# A helical minibinder against an Acidobacteriota M28 peptidase domain protein

The starting design is a 71-residue minibinder of two helices joined by a loop. It lies against a peptidase M28 domain-containing protein from an Acidobacteriota bacterium, and the target sequence shown may be only one domain of that protein.

Target: MSHTLSYRLNAAVCCLVALGGQTLVAQTPTTFAPETEPLSDLVEHATRLDQPSADARFDALIALLDEHGLAYEIQPFPNRRADEAGPAQGRNVSVSIGTGDREIIVGAHADAAMLRDGSLSHAMVDNAGAVAVLARVAQTLATQDLRHRVRVLFCDLEELNLLGSEHLVGTLDPSRIAGMINVDIAGYGDTLLYGPAVGEGNDVVYTAMRHVCADAGHRCLEFAQFPPSDDRNFQAAGIPNISLGTLPELEAHQLWLMLNAGPDSGLADGFVPPILRTIHTPADTADKLDAAGMTLAYNVVMDLILELDRGAR

Starting design: MTEEEKIVKKLKIKQLKDRIRFIDKMMEELRDEIKKTDDPEEKEELKKLIKQLDKLKKAFKKMIEKLEKED

Computed backbone of the complex, before any changes:
């Protein structure tokens, strides 16, 4: 696999200049406008990650990035828990756009949970939907005028105690990261949820997210306590971060009760949302993904990136 | 109050109102479930959930009142 994005853009410009004897100016960066119609190909893109093995799923991720014309880097790392579970190595994948001195990182884990019977989860809701959204985000970012370098990150082995992000964060200079956005579950329902809001040092990303929610009028739910994902390794390194996702409205509120109503309330056990009995099981299938919900996540992630990019030097 | 602080305040109130609407819906569903069950122990558990939801709803209403008085 090659660094094809800049080559393909250069080839396309050369081809356009040759056509019809007209002089074509190289494309300038475009102003992003949120999509008002569902991006109809997002669900199908997510379904390509429905593979029987981790290697086949990785190959499908790479093929998806190639189809988007994206140049990527692969970061192999040893699985330090290989004697307990999982493959001998993991492979993080990243797409870098722009040339700024500081970075914004936007990530979704790409791996699928291994089920108790040794089979792989279909892992559509958790987390192929978010992967498909971020592949499209990376493609759109390539046409934007960015102040920061933006790294779109597909972490491996998140399902094995966040091993991929653990390794990646160990290679970073935290002072060069302006913020990190984690996306875990996108396109299952259309209620936005984000957190954990109790973490210190995250004001810049939470201010940006609140502005995105208020400006567009999205149904947003801010969580003090939030399910752990790759954001936790960024928090531990002192990098400003936020985790976000989508759920059906009922399940978003049920999850809030479970995590935030308080240990003495008795509510934590009374309202277990169906998503917690779906992910990491054979029931995590593509029929739960919705193009409109995935498009909402795409719009929100793009708006949030651009809000952060404008807010930093 | 800055414009940013006004926006955040309105968002907080909207989120609290959404949570109250959800709580009202859930309490109604639990009351309907109480009507369907014959097990006294299960009925008592459902009544405890309703009581805890009502307590939480009252807390959210107080938070909204406090935020609205800041105007």
């Amino acid at each position: 696999m090659s660094h094809t994005l800049s080559y393909r853009l250069n080839a396309a410009v050369c081809c356009l200049v040759a056509l019809g004897g007209q002089t074509l100016v190289a494309q300038t960066p475009t102003t992003f406008a949120p999509e008002t119609e569902p991006l109809s190909d997002l669900v199908e893109h997510a379904t390509r990650l429905d593979q029987p093995s981790a290697d086949a799923r990785f190959d499908a991720l790479i093929a998806l990035l190639d189809e988007h014309g994206l140049a990527y880097e692969i970061q192999p790392f040893p699985n330090r828990r290989a004697d307990e579970a999982g493959p001998a190595q993991g492979r993080n994948v990243s797409v870098s756009i722009g040339t700024g001195d500081r970075e914004i990182i936007v990530g979704a884990h790409a791996d699928a949970a291994m089920l108790r019977d040794g089979s792989l989860s279909h892992a559509m809701v958790d987390n192929a939907g978010a992967v498909a959204v971020l592949a499209r985000v990376a493609q759109t970012l390539a046409t934007q005028d960015l102040r920061h370098r933006v790294r779109v990150l597909f972490c491996d082995l998140e399902e094995l105690n966040l091993l991929g992000s653990e390794h990646l964060v160990g290679t970073l200079d935290p002072s060069r990261i302006a913020g990190m956005i984690n996306v875990d579950i996108a396109g299952y329902g259309d209620t936005l949820l984000y957190g954990p809001a109790v973490g210190e040092g995250n004001d810049v990303v939470y201010t940006a997210m609140r502005h995105v929610c208020a400006d567009a009028g999205h149904r947003c739910l801010e969580f003090a306590q939030f399910p752990p994902s790759d954001d936790r390794n960024f928090q531990a390194a002192g990098i400003p971060n936020i985790s976000l996702g989508t759920l059906p409205e009922l399940e978003a509120h049920q999850l809030w009760l479970m995590l935030n109503a308080g240990p003495d309330s008795g509510l934590a056990d009374g309202f277990v949302p169906p998503i917690l009995r779906t992910i990491h099981t054979p029931a995590d299938t593509a029929d739960k993904l919705d193009a409109a919900g995935m498009t909402l996540a795409y719009n929100v992630v793009m708006d949030l990136i651009l809000e952060l990019d404008r807010g930093a030097r | 109050m800055t414009e940013e602080e006004k926006i955040v305040k309105k968002l907080k109130i909207k989120q609290l109102k959404d949570r109250i609407r959800f709580i009202d819906k859930m309490m109604e569903e639990l009351r309907d479930e109480i009507k369907k069950t014959d097990d006294p122990e299960e009925k008592e558990e459902l009544k405890k959930l309703i009581k805890q939801l009502d307590k939480l709803k009252k807390a959210f209403k107080k938070m909204i009142e406090k935020l609205e008085k800041e105007d």

The binder's first helix makes most of the contacts. V8 and L11 rest against the target helix around R210, while Q15 and R19 hydrogen-bond to the backbone of the target strand running from C220 to E222. Further along, binder R21 forms a salt bridge with target E249, and F22 lies against target L250 and H253. From the second helix, L53 meets a hydrophobic patch of target L257, L267 and F271, Q52 rests on the loop at S265 and L267, and F60 touches W256.

All structures and effects described here come from computation, and none has been measured. Each mutant is made from, and compared with, the best design so far, called the template. Replacements always refer to the binder, and every residue numbered above 71 belongs to the target.

## Along the target's E249 to L257 helix and the loop beyond

The first mutant combines L30V and L56F. In the template, L30 grazes target F271, and L56 lightly touches W256, L257 and L267. Predicted affinity falls, and the template stays. V30 has no steady contact, while F56 presses against target A261, S265 and L267. Binder L49 gains F271 and K14 gains a hydrogen bond to the H218 backbone, but L53 loses L257. The larger ring may shift the second helix on the hydrophobic patch, though the two replacements cannot be judged separately.

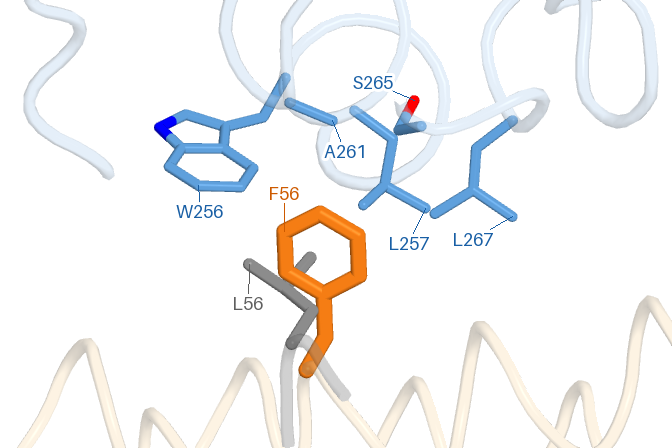
L56F beside target W256, L257, A261, S265 and L267, with the old side chain in gray, the new one in orange and the target's residues in blue. In every panel, a dashed line is a polar contact in that particular model; some don't hold up in repeat predictions, and the text doesn't count them.

E4R and F22T replace a glutamate that brushes target T207 and H211 and the ring that covers L250 and H253. Computed binding is about the same, and neither is kept. R4 hydrogen-bonds to target H211 and forms a salt bridge with D215. T22 still reaches L250 and H253, now joined by binder M26, but Q15 loses its bond to the E222 backbone. Gains and losses may cancel, and an aromatic ring does not seem essential at position 22.

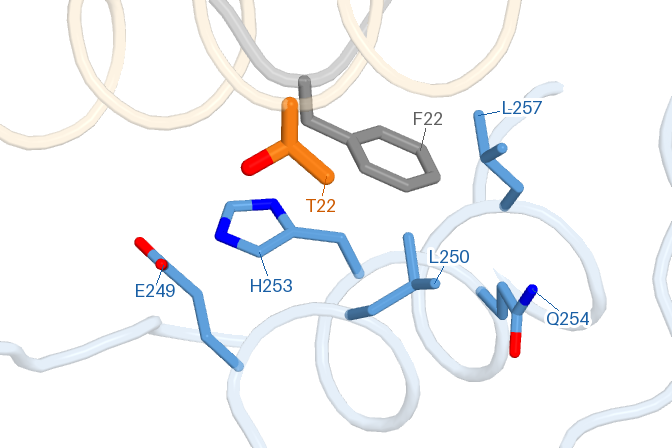
F22T with target E249, L250, H253, Q254 and L257.

R19E reverses the charge of the arginine that bonds to the target's E222 backbone and leans on W256. Computed binding goes down, so the arginine stays. E19 touches W256 and hydrogen-bonds to H253, but binder Q15 loses its hold on target C220, and L11 leaves C213. A negative charge probably sits poorly near target E222 and may unsettle the neighboring contacts with the strand.

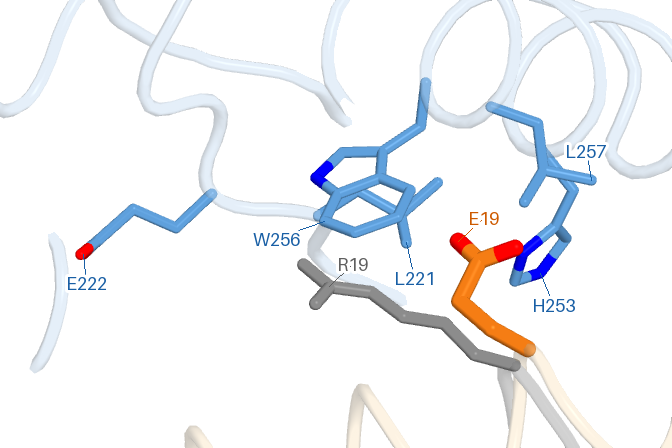
R19E among target L221, E222, H253, W256 and L257.

In the second helix, E45R changes a residue with no steady target contact, and Q52G removes the side chain lying against target S265 and L267. Predicted affinity rises, and this mutant becomes the template. R45 makes no steady contact either, G52 only skims the loop, and binder I7 gains contact with target H211. Glycine may relieve crowding at the loop, or the charge change may act at a distance. The contacts do not show which replacement is responsible.

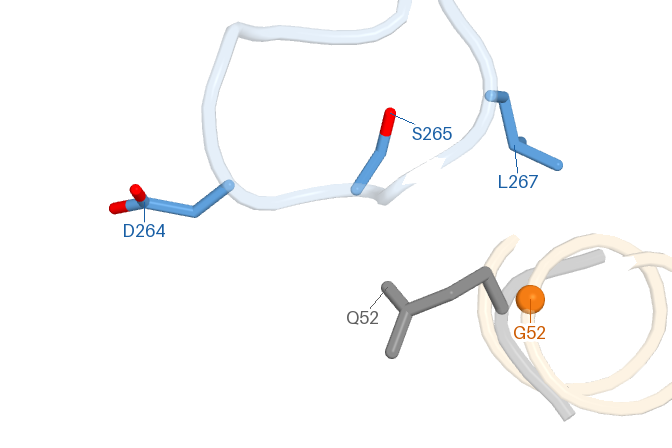
Q52G next to target D264, S265 and L267.

## The C220 to E222 strand and its flanks

The next mutant pairs R19S with F60Y. Both original residues touch target W256, and R19 also bonds to the E222 backbone. Predicted affinity falls sharply, and both are dropped. Y60 keeps the W256 contact, but S19 only just reaches H253, and binder Q15 again loses its hydrogen bond and packing with target C220. The resemblance to R19E suggests that losing the long, positive side chain is the main cost, although a contribution from the tyrosine cannot be excluded.

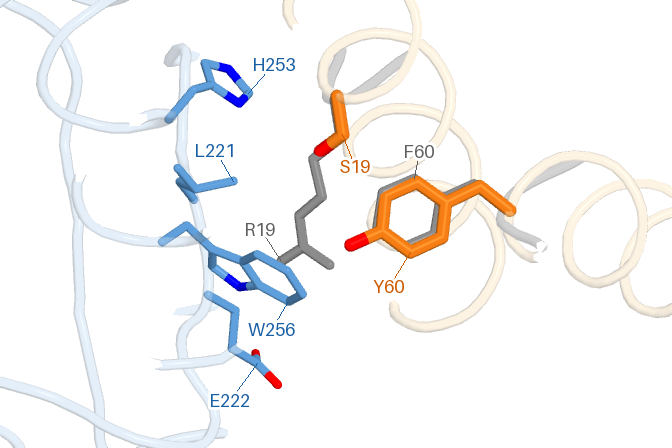
R19S and F60Y with target L221, E222, H253 and W256.

Q15K and L53K put a lysine in each helix. Q15 lies along the target strand, bonding to the backbone of C220 and E222, and L53 sits among L257, L267 and F271. Computed binding goes down steeply, leaving the template unchanged. The mutant cannot be placed reliably on the target, so its contacts are unknown. Either replacement could be costly: lysine cannot both donate and accept hydrogen bonds as the glutamine amide does, and at position 53 it would bring a charge into a hydrophobic patch.

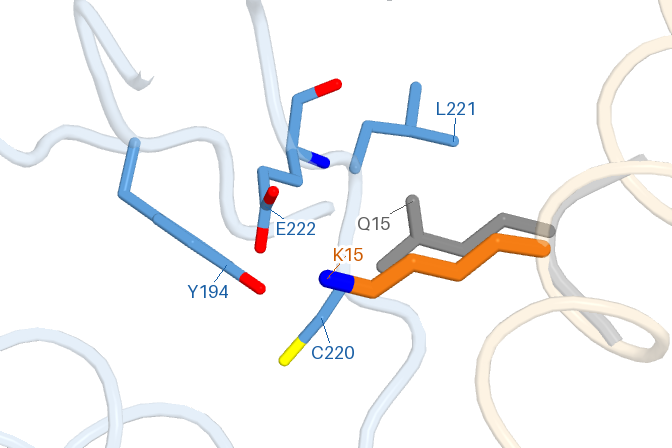
Q15K, overlaid on the template's pose, with target Y194, C220, L221 and E222.

Q15F and R19N replace both residues that hydrogen-bond to the backbone of that target strand. The result is a large fall in predicted affinity, and neither is carried forward. F15 lies against target L221 and W256, and N19 hydrogen-bonds to H253. Binder L11 loses C213, and L53 loses L257. A phenyl ring cannot satisfy the polar groups of a strand backbone, which likely explains part of the loss, but the shorter, neutral residue at position 19 may matter as well.

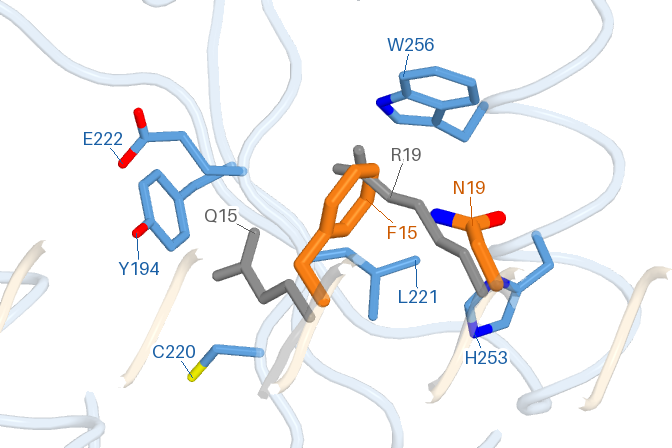
Q15F and R19N beside target Y194, C220, L221, E222, H253 and W256.

L11V shortens the residue resting on target R210 and C213, and F60E puts an acid in place of the ring against W256. Computed binding goes up, and both replacements join the template. V11 contacts R210 and A214, while E60 has only a light touch on W256. The smaller valine may seat the first helix better, though its effect is not isolated from that of E60. Binder R19 loses its bond to the E222 backbone here, so neither that bond nor the ring at position 60 appears to be required.

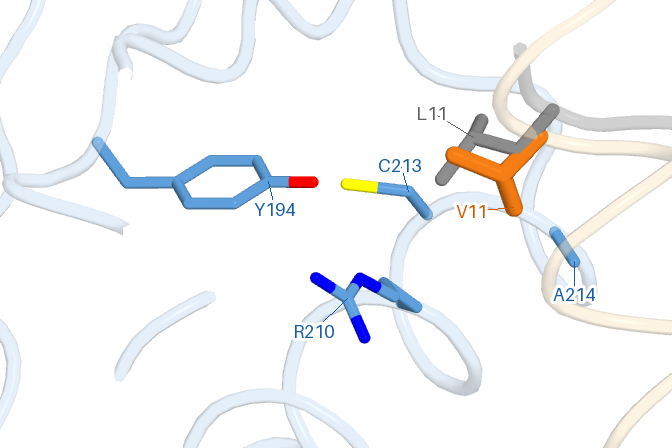
L11V with target Y194, R210, C213 and A214.

## The surface from L250 to L267

F22M, made alone, replaces the ring lying against target L250 and H253. Predicted affinity rises, and the template now carries M22. The methionine keeps both contacts and adds E249. Binder M26 gains L250 and E4 gains a hydrogen bond to H211, although D18 comes close to the like charge of target E249. A long, flexible, nonpolar side chain probably follows this helix surface better than a rigid ring or a short threonine does.

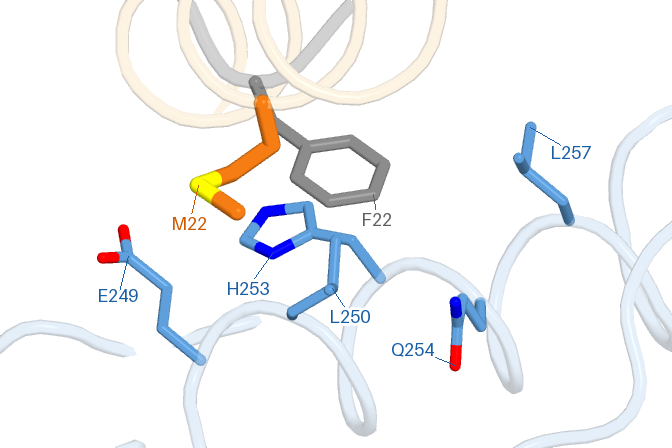
F22M against target E249, L250, H253, Q254 and L257.

K12H alters a residue without a steady partner, and L56V trims the leucine that grazes target W256, L257 and L267. Computed binding holds about level, so the template is retained. H12 has no steady contact, and V56 lightly touches L257, A261, S265 and L267. Binder I23 gains target L257 and M26 gains Q254, while L30 loses F271. Position 56 seems to tolerate a smaller side chain. The absence of a net cost from losing the L30 contact also hints that bulk at 56 is the greater problem in the first mutant.

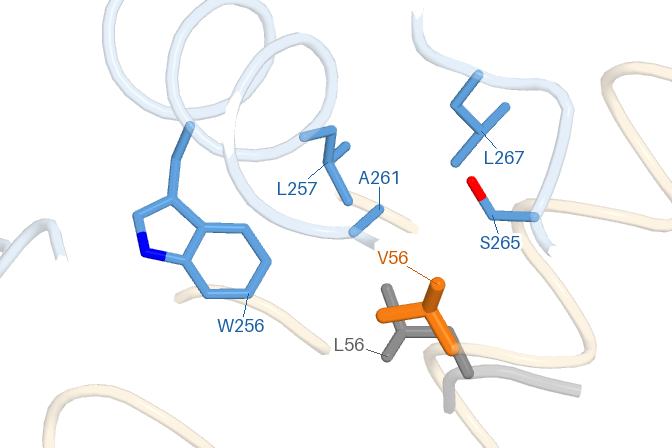
L56V near target W256, L257, A261, S265 and L267.

## The binder's loop and outer surface

K55F and E70L exchange two charged residues of the second helix, neither in steady contact with the target, for hydrophobic ones. Predicted affinity is essentially unchanged, and the pair is not adopted. Binder M26 picks up target Q254, but F55 and L70 find no partner, presumably because they lie too far from the target surface.

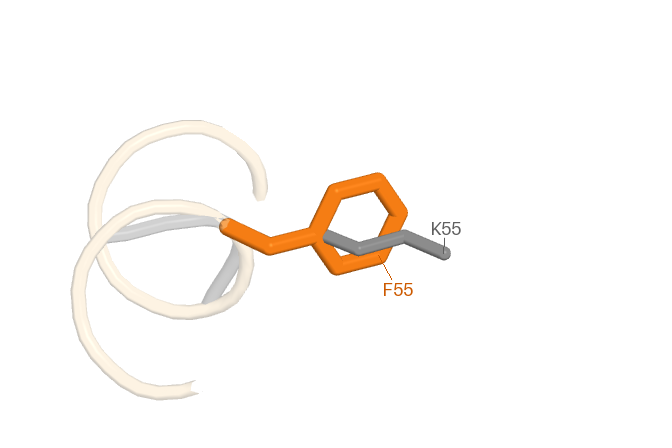
K55F, with no target residue close enough to be drawn.

E70L appears again with D38S, in the loop between the binder's helices. Neither original side chain has a lasting contact with the target. There is no appreciable change in computed binding, and the template stands. S38 and L70 also stay clear of the interface, which is the likely reason.

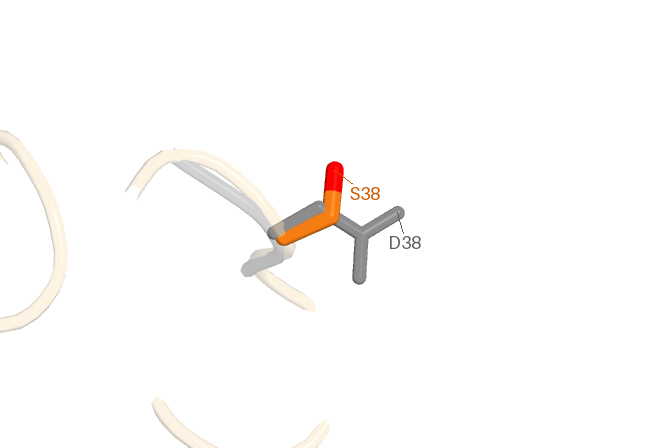
D38S in the binder's loop, with no target residue near enough to show.

Another mutant joins K55F to K69A, removing two lysines that lack steady target contacts. Predicted affinity stays about where it is, and neither replacement is kept. F55 and A69 make no steady contacts of their own. These outer positions seem to have little bearing on the modelled interface, though they could still affect solubility or folding.

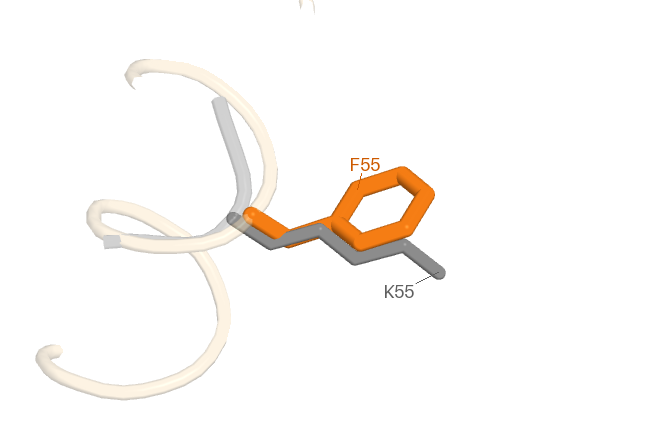
K55F on the binder's second helix, with no target residue in drawing range.

## Contacts along the binder's first helix

E4D and V8Y change the start of the first helix. In the template, E4 touches target T207 and hydrogen-bonds to H211, while V8 now only brushes R210. Computed binding is much the same, and the template keeps its residues. D4 preserves the T207 contact and the H211 bond, and Y8 lies against R210. The shorter acid apparently does a similar job, and the added ring may be too exposed to contribute much.

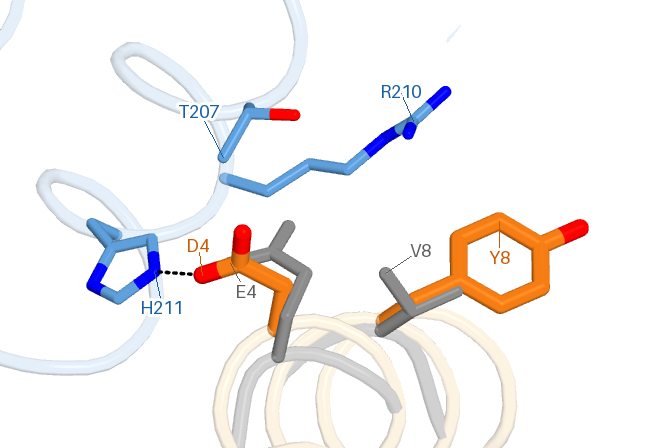
E4D and V8Y with target T207, R210 and H211.

R19K swaps one basic residue for another where the template's arginine rests against target H253 and W256. Predicted affinity neither rises nor falls noticeably, and R19 remains. K19 keeps both contacts and adds L221. Elsewhere, binder L56 settles against target L267, while Q15 loses its packing with E222 and M26 loses H253. Set beside the glutamate, serine and asparagine mutants, this suggests that position 19 needs length and positive charge, which either basic residue supplies.

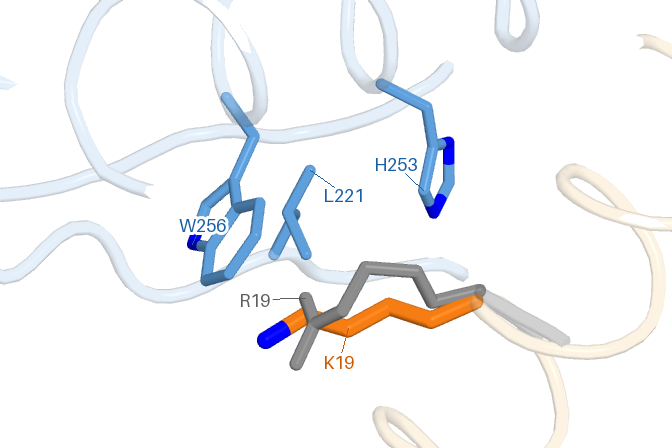
R19K beside target L221, H253 and W256.

E4R and E29A remove two glutamates, one touching target T207 and bonded to H211, the other grazing L250. Computed binding shows little change, and neither is carried forward. R4 only skims T207, without the H211 bond, and A29 has no steady contact. These peripheral interactions probably contribute little, in line with the other mutants at position 4.

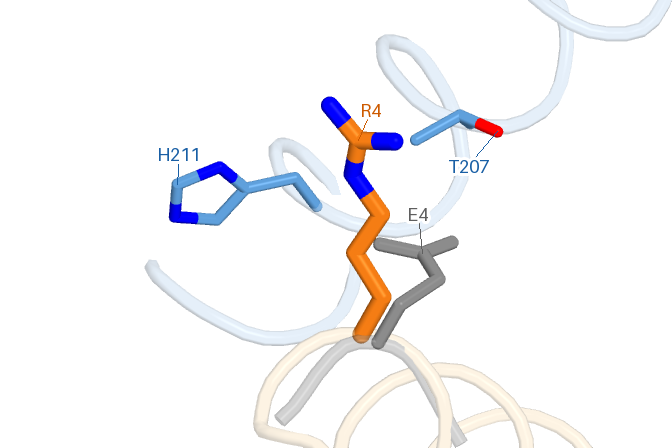
E4R with target T207 and H211.

## The resulting interface

The best design is the template established by F22M, which differs from the start by L11V, F22M, E45R, Q52G and F60E. Its predicted affinity is far higher than that of the starting design, and its interface is modelled with confidence. Of these replacements, only F22M is tested on its own.

Final design: MTEEEKIVKKVKIKQLKDRIRMIDKMMEELRDEIKKTDDPEEKERLKKLIKGLDKLKKAEKKMIEKLEKED

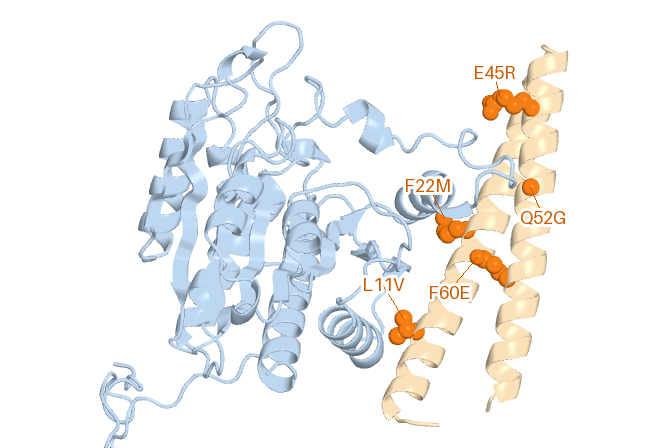
The whole final complex, with the target in pale blue, the binder in pale orange and the side chains that differ from the start as orange spheres.

The predictions favor a polar anchor on the target strand, with nonpolar contacts on either side. Binder Q15 supplies the anchor, hydrogen-bonding in the final design to target Y194 and the backbone of C220 and E222. Beside it, position 19 does best with arginine or lysine against target H253 and W256. Methionine is the preferred residue among those tried at 22, covering target L250 and H253 together with M26. Binder M26 and L53 present hydrophobic side chains to the patch formed by target L257, L267 and F271. Small residues appear to suit position 11, against target R210 and A214, and position 52, by the S265 loop, although each is tested only as half of a pair.

The predictions argue against an acid at 19. On the less direct evidence of paired replacements, they also disfavor short neutral residues there, lysine or phenylalanine at 15, a charge at 53 and a bulky ring at 56. The replacements tried at positions 4, 8, 12, 29, 38, 55, 69 and 70 leave computed binding about level, making these the likeliest places to adjust other properties of the binder.